Q: The target is receptor-type tyrosine-protein phosphatase U, given here as: MRAPKGLAFAEIQARQLTLQWEPLGYNVTRCHTYTVSLCYHYTLGSSHNQTVRECVKMERGVSRYTIKNLLPYRNVHVRLVLTNPEGRKEGKEVTFQTDEDGKSPL

The starting nanobody, numbered sequentially along its chain, is: QVQLVESGGGLVQAGGSLRLSCAASRSISRFYAMGWYRQAPGKQRELVADINYRGRPKYADSVKGRFTIARDNAKNTAYLQMNSLKPEDTAVYYCNAALGIDKSDELWGQGTQVTVSS

Folding the sequences together gives this model.
């Protein structure tokens, strides 16, 4: 069992990112204990000591999430993490850049 | 499962034109960037052109002014218009799509042959 694949943006804004991914299949999720978390990090300024790191536990069957309270024009490094009794499986890290202030969402 | 499908390759005389297309097998995925790489026999694969989700293109120096990349985000499709083709443009052209800015999670097409005869 591995972390969900296909982590991609649904919307990019200056202070929010809406992300989506391929849901785990029904046959995989039906009879298994597991947790999926969306984990991300970004820097607040030019200093590496000012890095924000967060993980958000997803409710079962959720394949979309909006990260709020981001800064404009910042690289946000995101990965999906699956945890089950066998251990922790991390998906590939994908980086998204937030828009500059004043741009329309896409 | 998302797959990339290229089309539009073939044989053309020098000075001619071709238009390559690349479509994702499912339209619901949004790619951060789409583009083409090419590989000639005995050479390393090289970037030809890419275009990000806001429509900003980037080109290899060898194709600037001759090739134009465009994308249709609603269809998850990219197009490469290749004009003024030269024999040195002969290669297998591979479509590429990246889910994020860093290209760490990306998809590749099977490739389409472009042959430019003298």
């Amino acid at each position: 069992m591995r972390a969900p694949k296909g982590l991609a943006f649904a919307e990019i804004q200056a202070r929010q990112l809406t992300l989506q991914w391929e849901p785990l299949g029904y046959n995989v999720t039906r009879c298994h204990t597991y947790t999926v978390s969306l984990c991300y990090h970004y820097t607040l300024g030019s200093s590496h000591n000012q890095t924000v790191r967060e993980c958000v536990k997803m409710e079962r069957g959720v394949s979309r999430y909006t990260i709020k309270n981001l800064l404009p024009y910042r690289n946000v490094h995101v990965r999906l993490v699956l945890t089950n009794p066998e251990g922790r499986k991390e998906g590939k890290e994908v980086t998204f850049q937030t828009d500059e202030d004043g741009k329309s969402p896409l | 499962q998302v797959q990339l499908v290229e089309s539009g390759g073939g044989l053309v005389q020098a000075g001619g034109s071709l238009r390559l297309s690349c479509a994702a097998s499912r339209s619901i995925s949004r790619f951060y960037a789409m583009g083409w790489y090419r590989q000639a026999p005995g050479k390393q694969r090289e970037l030809v052109a890419d275009i990000n989700y806001r429509g900003r293109p980037k080109y290899a120096d060898s194709v600037k002014g001759r090739f134009t990349i465009a994308r249709d985000n609603a269809k998850n499709t990219a197009y490469l218009q290749m004009n003024s083709l030269k024999p040195e443009d002969t290669a297998v052209y591979y479509c590429n799509a990246a889910l994020g800015i860093d290209k760490s999670d990306e998809l590749w097409g099977q490739g389409t042959q472009v042959t430019v005869s003298s």

A: The structures and binding effects that follow may be plausible, but all are computed, not measured.

Q: With the starting nanobody as the template, what does glutamine in place of its Ser104 do?

A: The mutant ranks about the same. Ser104, in CDR3, hydrogen-bonds through its backbone to the target's Lys92 and also bonds to the backbone of the target's Glu93. The longer glutamine only grazes both, so those bonds seem to matter little. The template keeps serine.

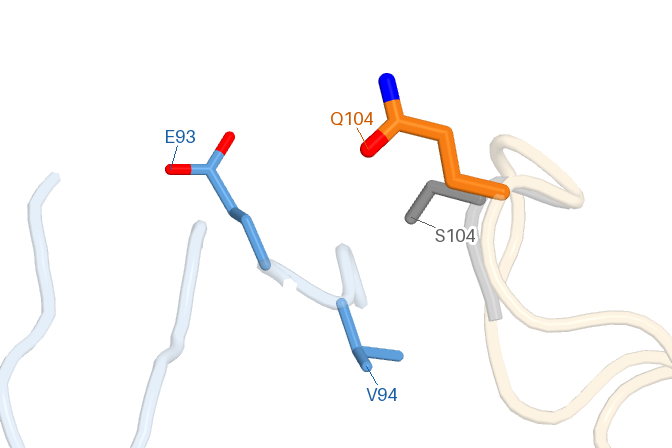
Glutamine in place of Ser104 near the target's Glu93 and Val94, with the old side chain gray, the new one orange and target residues blue. Dashes in these pictures mark polar contacts in a single prediction; the text goes by what most predictions agree on, which may be fewer bonds.

Q: What about valine in place of the binder's Arg30?

A: Predicted binding is essentially unchanged. This CDR1 arginine rests against the target's Phe9 and Ala10 and hydrogen-bonds to the Ala10 backbone. Valine just brushes the target's Ala8, Phe9 and Gln20, which suggests a long, charged side chain is dispensable here. The mutation is not adopted.

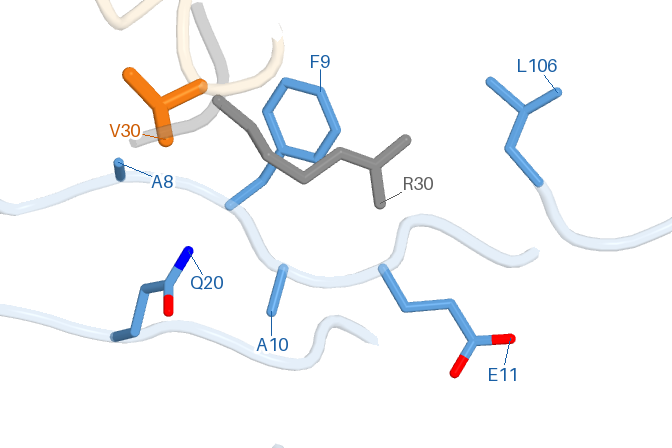
Valine in place of Arg30, beside the target's Ala8, Phe9, Ala10 and Gln20.

Q: And aspartate in place of Arg30, with threonine in place of Ile101?

A: The pair is predicted to destabilize the complex greatly, and no reliable binding mode emerges. In the template, CDR3's Ile101 lies against the target's Thr95, their backbones hydrogen-bonded. Threonine offers less nonpolar surface, while aspartate reverses the charge at binder position 30. Either could be responsible.

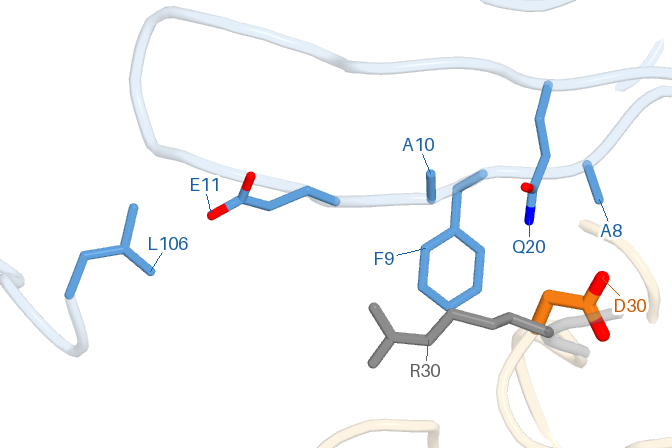
Aspartate in place of Arg30, near the target's Phe9, Ala10 and Glu11.

Q: How does aspartate in place of the binder's Tyr32 fare?

A: It ranks lower. The CDR1 tyrosine sits on a hydrophobic patch formed by the target's Phe9, Ile12 and Phe96, whereas aspartate hardly reaches Phe9. The binder's Tyr53 also loses its hydrogen bond to the target's Asp99. A short, charged side chain is probably a poor cover for this greasy surface.

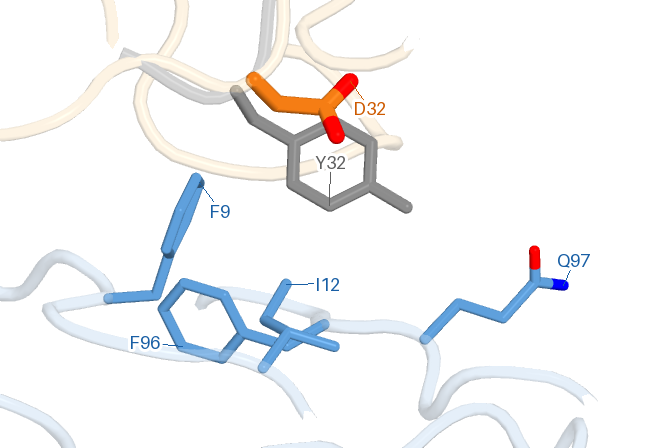
Aspartate in place of Tyr32, facing the target's Phe9, Ile12 and Phe96.

Q: Suppose the binder has isoleucine in place of Arg54 and valine in place of Asp102.

A: Predicted binding is far weaker, with no dependable placement on the target. Arg54, in CDR2, forms a salt bridge with the target's Asp99, hydrogen-bonds to the backbone of the target's Ser104, and leans on its Leu106 and like-charged Lys103. Asp102, in CDR3, hydrogen-bonds to the target's Thr95. Neither new side chain can make such polar bonds, though their separate costs are unknown.

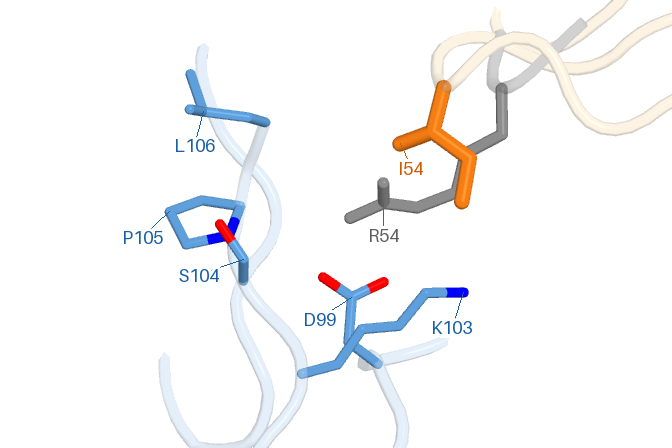
Isoleucine in place of Arg54, near the target's Asp99, Lys103 and Leu106.

Q: What happens with only leucine in place of Arg54?

A: The mutant ranks below the template. Leucine holds no lasting contact with the target, so the salt bridge is gone. CDR1 loosens too: Arg30 trades its hold on the target's Phe9 and Ala10 for Ala8, and Tyr32 leaves the target's Phe96. Arginine's reach and charge appear to help seat the binder.

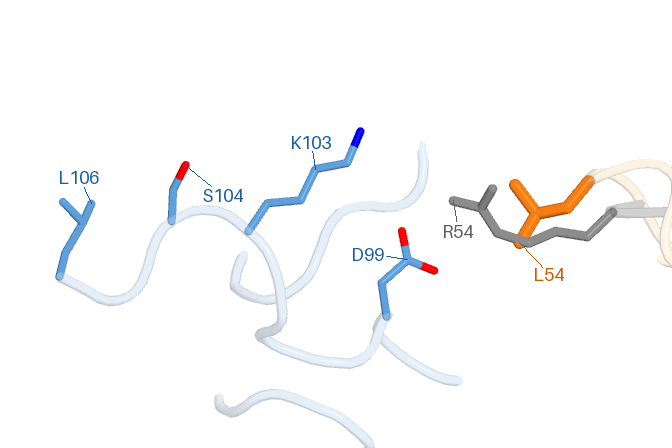
Leucine in place of Arg54, with the target's Asp99, Lys103 and Leu106.

Q: And tyrosine in place of Arg54, with isoleucine in place of the binder's Leu99?

A: This mutant ranks far lower, and its position on the target is uncertain. Tyrosine cannot supply a positive charge to the target's Asp99, while isoleucine reshapes a CDR3 residue that touches the target's Gly6. Losing the salt bridge is a plausible cause, but the two mutations are not separated here.

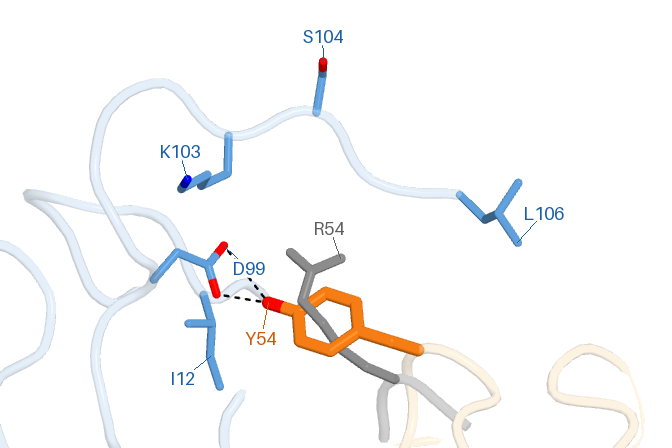
Tyrosine in place of Arg54, near the target's Ile12, Asp99 and Lys103.

Q: What of threonine in place of the binder's Phe31, plus arginine in place of Gly100?

A: Together they are predicted to destabilize the complex severely, leaving no trustworthy arrangement. Phe31, in CDR1, only skims the target's Phe9, and Gly100, in CDR3, skims its Val94, Thr95 and Phe96. Such light contacts do not explain the loss. Either residue might support its loop's shape, or arginine might lack room.

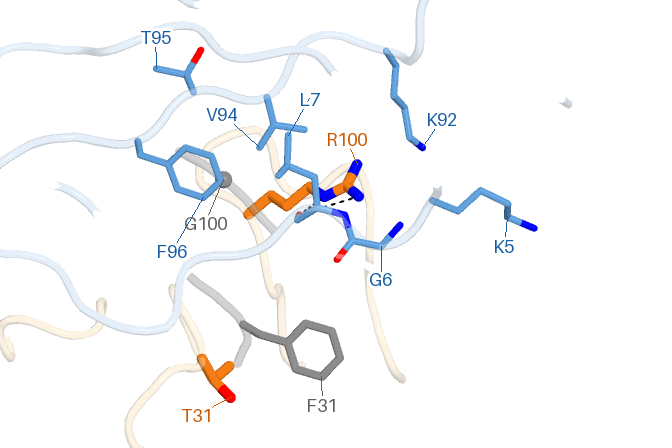
Arginine in place of Gly100 and threonine in place of Phe31, with the target's Leu7, Val94, Thr95 and Phe96.

Q: What does aspartate in place of the binder's Tyr53 do?

A: Predicted binding becomes much weaker, and no convincing complex forms in the model. This CDR2 tyrosine packs against the target's Phe9, Ile12 and Leu106 and hydrogen-bonds to its Asp99. Aspartate removes the ring and would bring negative charge toward that acidic residue, both likely drawbacks.

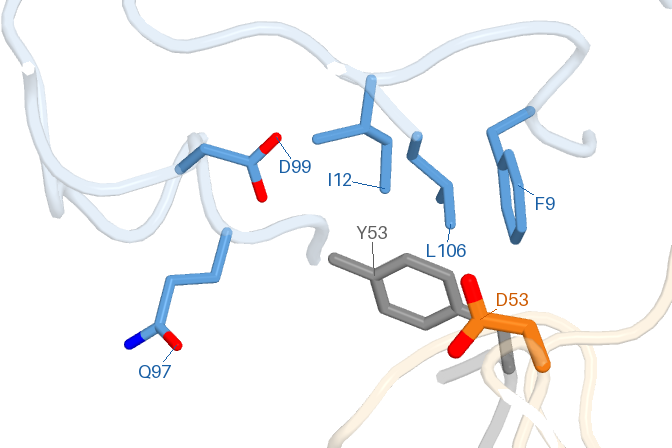
Aspartate in place of Tyr53, near the target's Phe9, Ile12, Asp99 and Leu106.

Q: And valine in place of the binder's Gly100, on its own?

A: It ranks far below the template, with no clear docking position. Glycine lies lightly along the target's strand at Val94 to Phe96, next to where Ile101 pairs with that strand. The position may need glycine's tiny size or backbone freedom, which would also fit the arginine mutant.

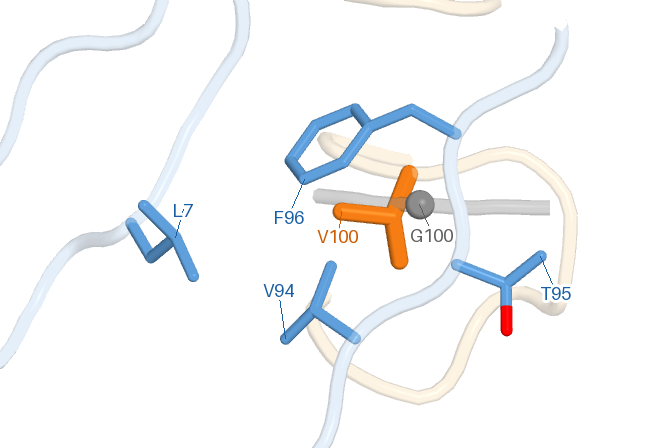
Valine in place of Gly100, beside the target's Val94, Thr95 and Phe96.

Q: How about arginine in place of the binder's Tyr32?

A: A large destabilization of the complex is predicted, and the binder finds no settled position. Arginine would put a flexible, charged group where the ring covered the target's Phe9, Ile12 and Phe96. Taken with the aspartate result, this suggests the patch dislikes charge of either sign.

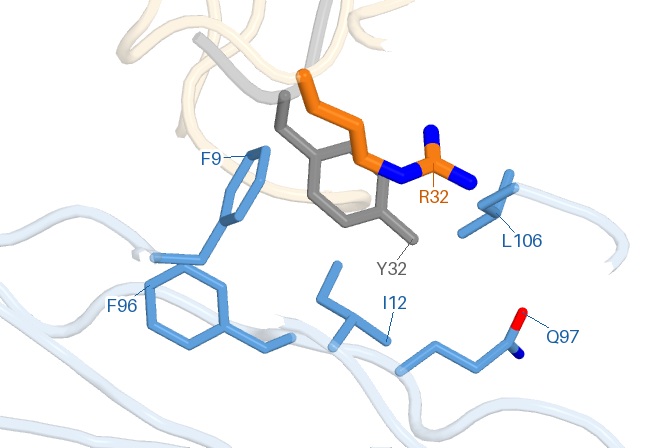
Arginine in place of Tyr32, with the target's Phe9, Ile12 and Phe96.

Q: What about threonine in place of the binder's Ser104?

A: The ranking holds about level. Threonine retains a hydroxyl and the hydrogen bond to the backbone of the target's Glu93, while packing replaces the bond to its Lys92. As with glutamine, the position looks tolerant, and the template stays as it is.

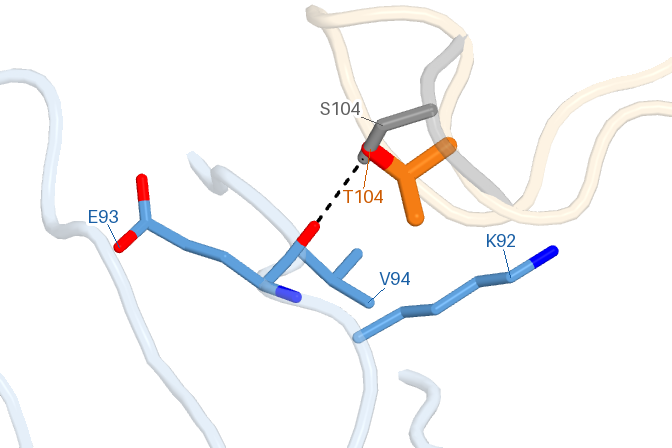
Threonine in place of Ser104, next to the target's Lys92, Glu93 and Val94.

Q: And glycine in place of the binder's Tyr32, with aspartate in place of Ile101?

A: Predicted binding is far weaker, and the model cannot place the binder with confidence. Glycine removes the ring from the target's hydrophobic patch, and aspartate puts a charge where isoleucine lay against the target's Thr95. Both changes could hurt, in unknown shares.

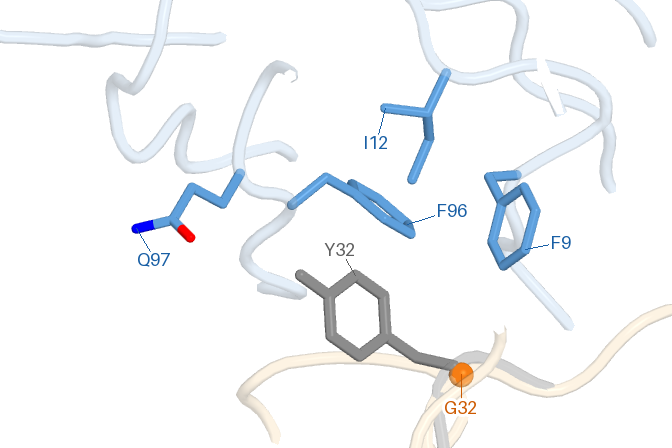
Glycine in place of Tyr32, overlaid on the template's pose, with the target's Phe9, Ile12 and Phe96.

Q: What does serine in place of the binder's Asp102 do?

A: It is predicted to stabilize the complex, and this mutant becomes the template. Serine keeps the hydrogen bond to the target's Thr95 without carrying a negative charge near the target's Glu93, which may be the benefit. Elsewhere, the binder's Arg26 gains a salt bridge to the target's Glu22, Ile28 packs against that same glutamate, and Tyr32 bonds to the backbone of the target's Gln97. The binder's Ser104 and Asp105 give up contacts with the target's Glu93 and Lys92, respectively.

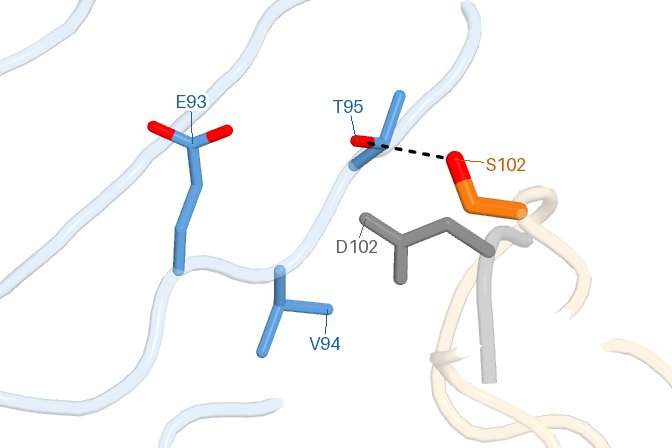
Serine in place of Asp102, beside the target's Glu93, Val94 and Thr95.

Q: On that template, what about threonine in place of Ile101 and tryptophan in place of Ser104?

A: The mutant ranks much lower and has no reliable pose. Ile101 now nestles against the target's Asn75, Thr95 and Gln97, still pairing backbones with Thr95, and the binder's Ser104 bonds through its backbone to the target's Lys92. Threonine may weaken that packing, or tryptophan may be too bulky; this pairing cannot tell which.

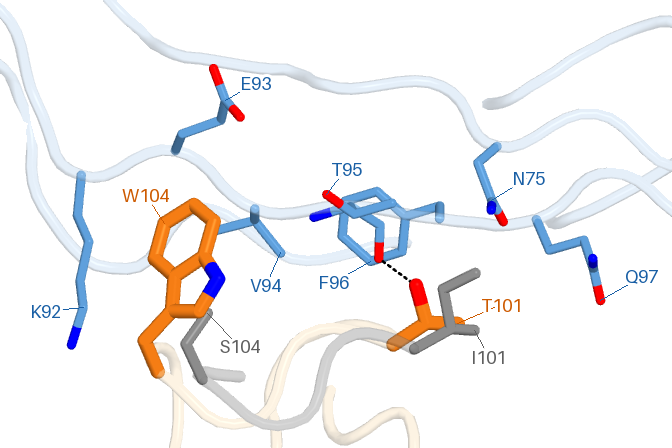
Threonine in place of Ile101 and tryptophan in place of Ser104, with the target's Asn75, Lys92, Thr95 and Gln97.

Q: And glycine in place of the binder's Arg30, with isoleucine in place of Leu99?

A: Predicted binding is stronger, and both mutations pass into the template. Glycine gives up arginine's packing on the target's Phe9 and its bond to the Ala10 backbone, while the binder's Ile28 loses touch with the target's Gln20 and Glu22. Isoleucine settles against the target's Ala8, where leucine only grazed the target's Phe9, Val94 and Phe96. A snugger CDR3 or a more flexible CDR1 could explain the gain, but neither mutation is tested alone.

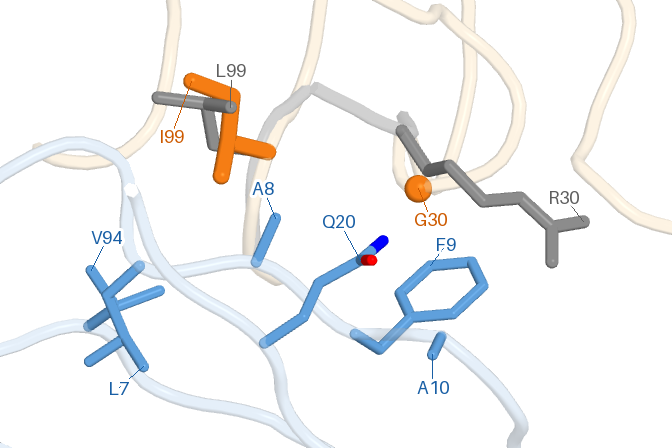
Isoleucine in place of Leu99 and glycine in place of Arg30, near the target's Ala8, Phe9 and Ala10.

Q: What happens with lysine in place of the binder's Ala98?

A: There is no real change in rank. Neither side chain makes persistent contact with the target from this CDR3 position, so lysine seems to add nothing, and alanine stays.

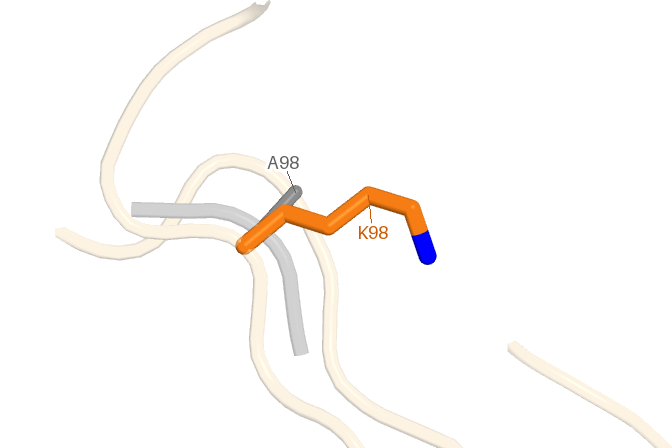
Lysine in place of Ala98, with no target residue near enough to be drawn.

Q: Which design comes out best overall?

A: The template with glycine in place of Arg30, isoleucine in place of Leu99 and serine in place of Asp102. It ranks far above the starting nanobody, though its interface is predicted with only moderate confidence. Its sequence is: QVQLVESGGGLVQAGGSLRLSCAASRSISGFYAMGWYRQAPGKQRELVADINYRGRPKYADSVKGRFTIARDNAKNTAYLQMNSLKPEDTAVYYCNAAIGISKSDELWGQGTQVTVSS

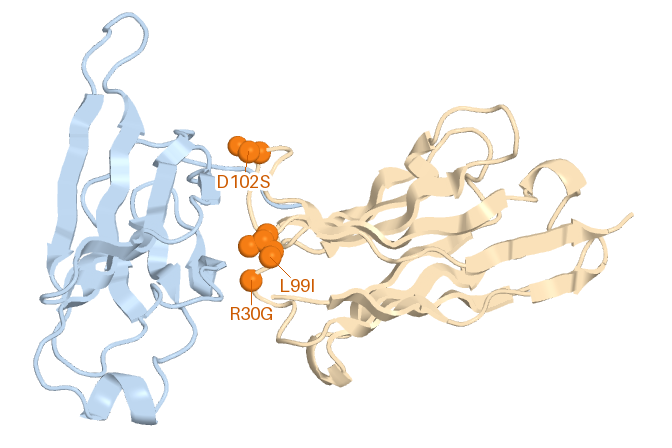
The whole final complex, with the target pale blue, the binder pale orange and side chains that differ from the start as orange spheres.

Q: So what does this target want from a binder?

A: The predictions favor aromatic rings at binder positions 32 and 53, covering the target's hydrophobic patch of Phe9, Ile12 and Phe96. The target's Asp99 suits a hydrogen bond from the binder's Tyr53 and a salt bridge from Arg54, while the binder's Arg26 pairs with the target's Glu22.

Along the target's strand around Thr95, they favor glycine at binder position 100, a neutral hydrogen-bonding serine at 102, and keeping Ile101 for packing and backbone pairing, although it is never changed alone. Glycine at binder position 30 and isoleucine at 99 are favored as a pair, and positions 98 and 104 accept the single changes tried.

They argue against charge at binder position 32, aspartate at 53, trading Arg54 for an uncharged side chain, and bulk at 100.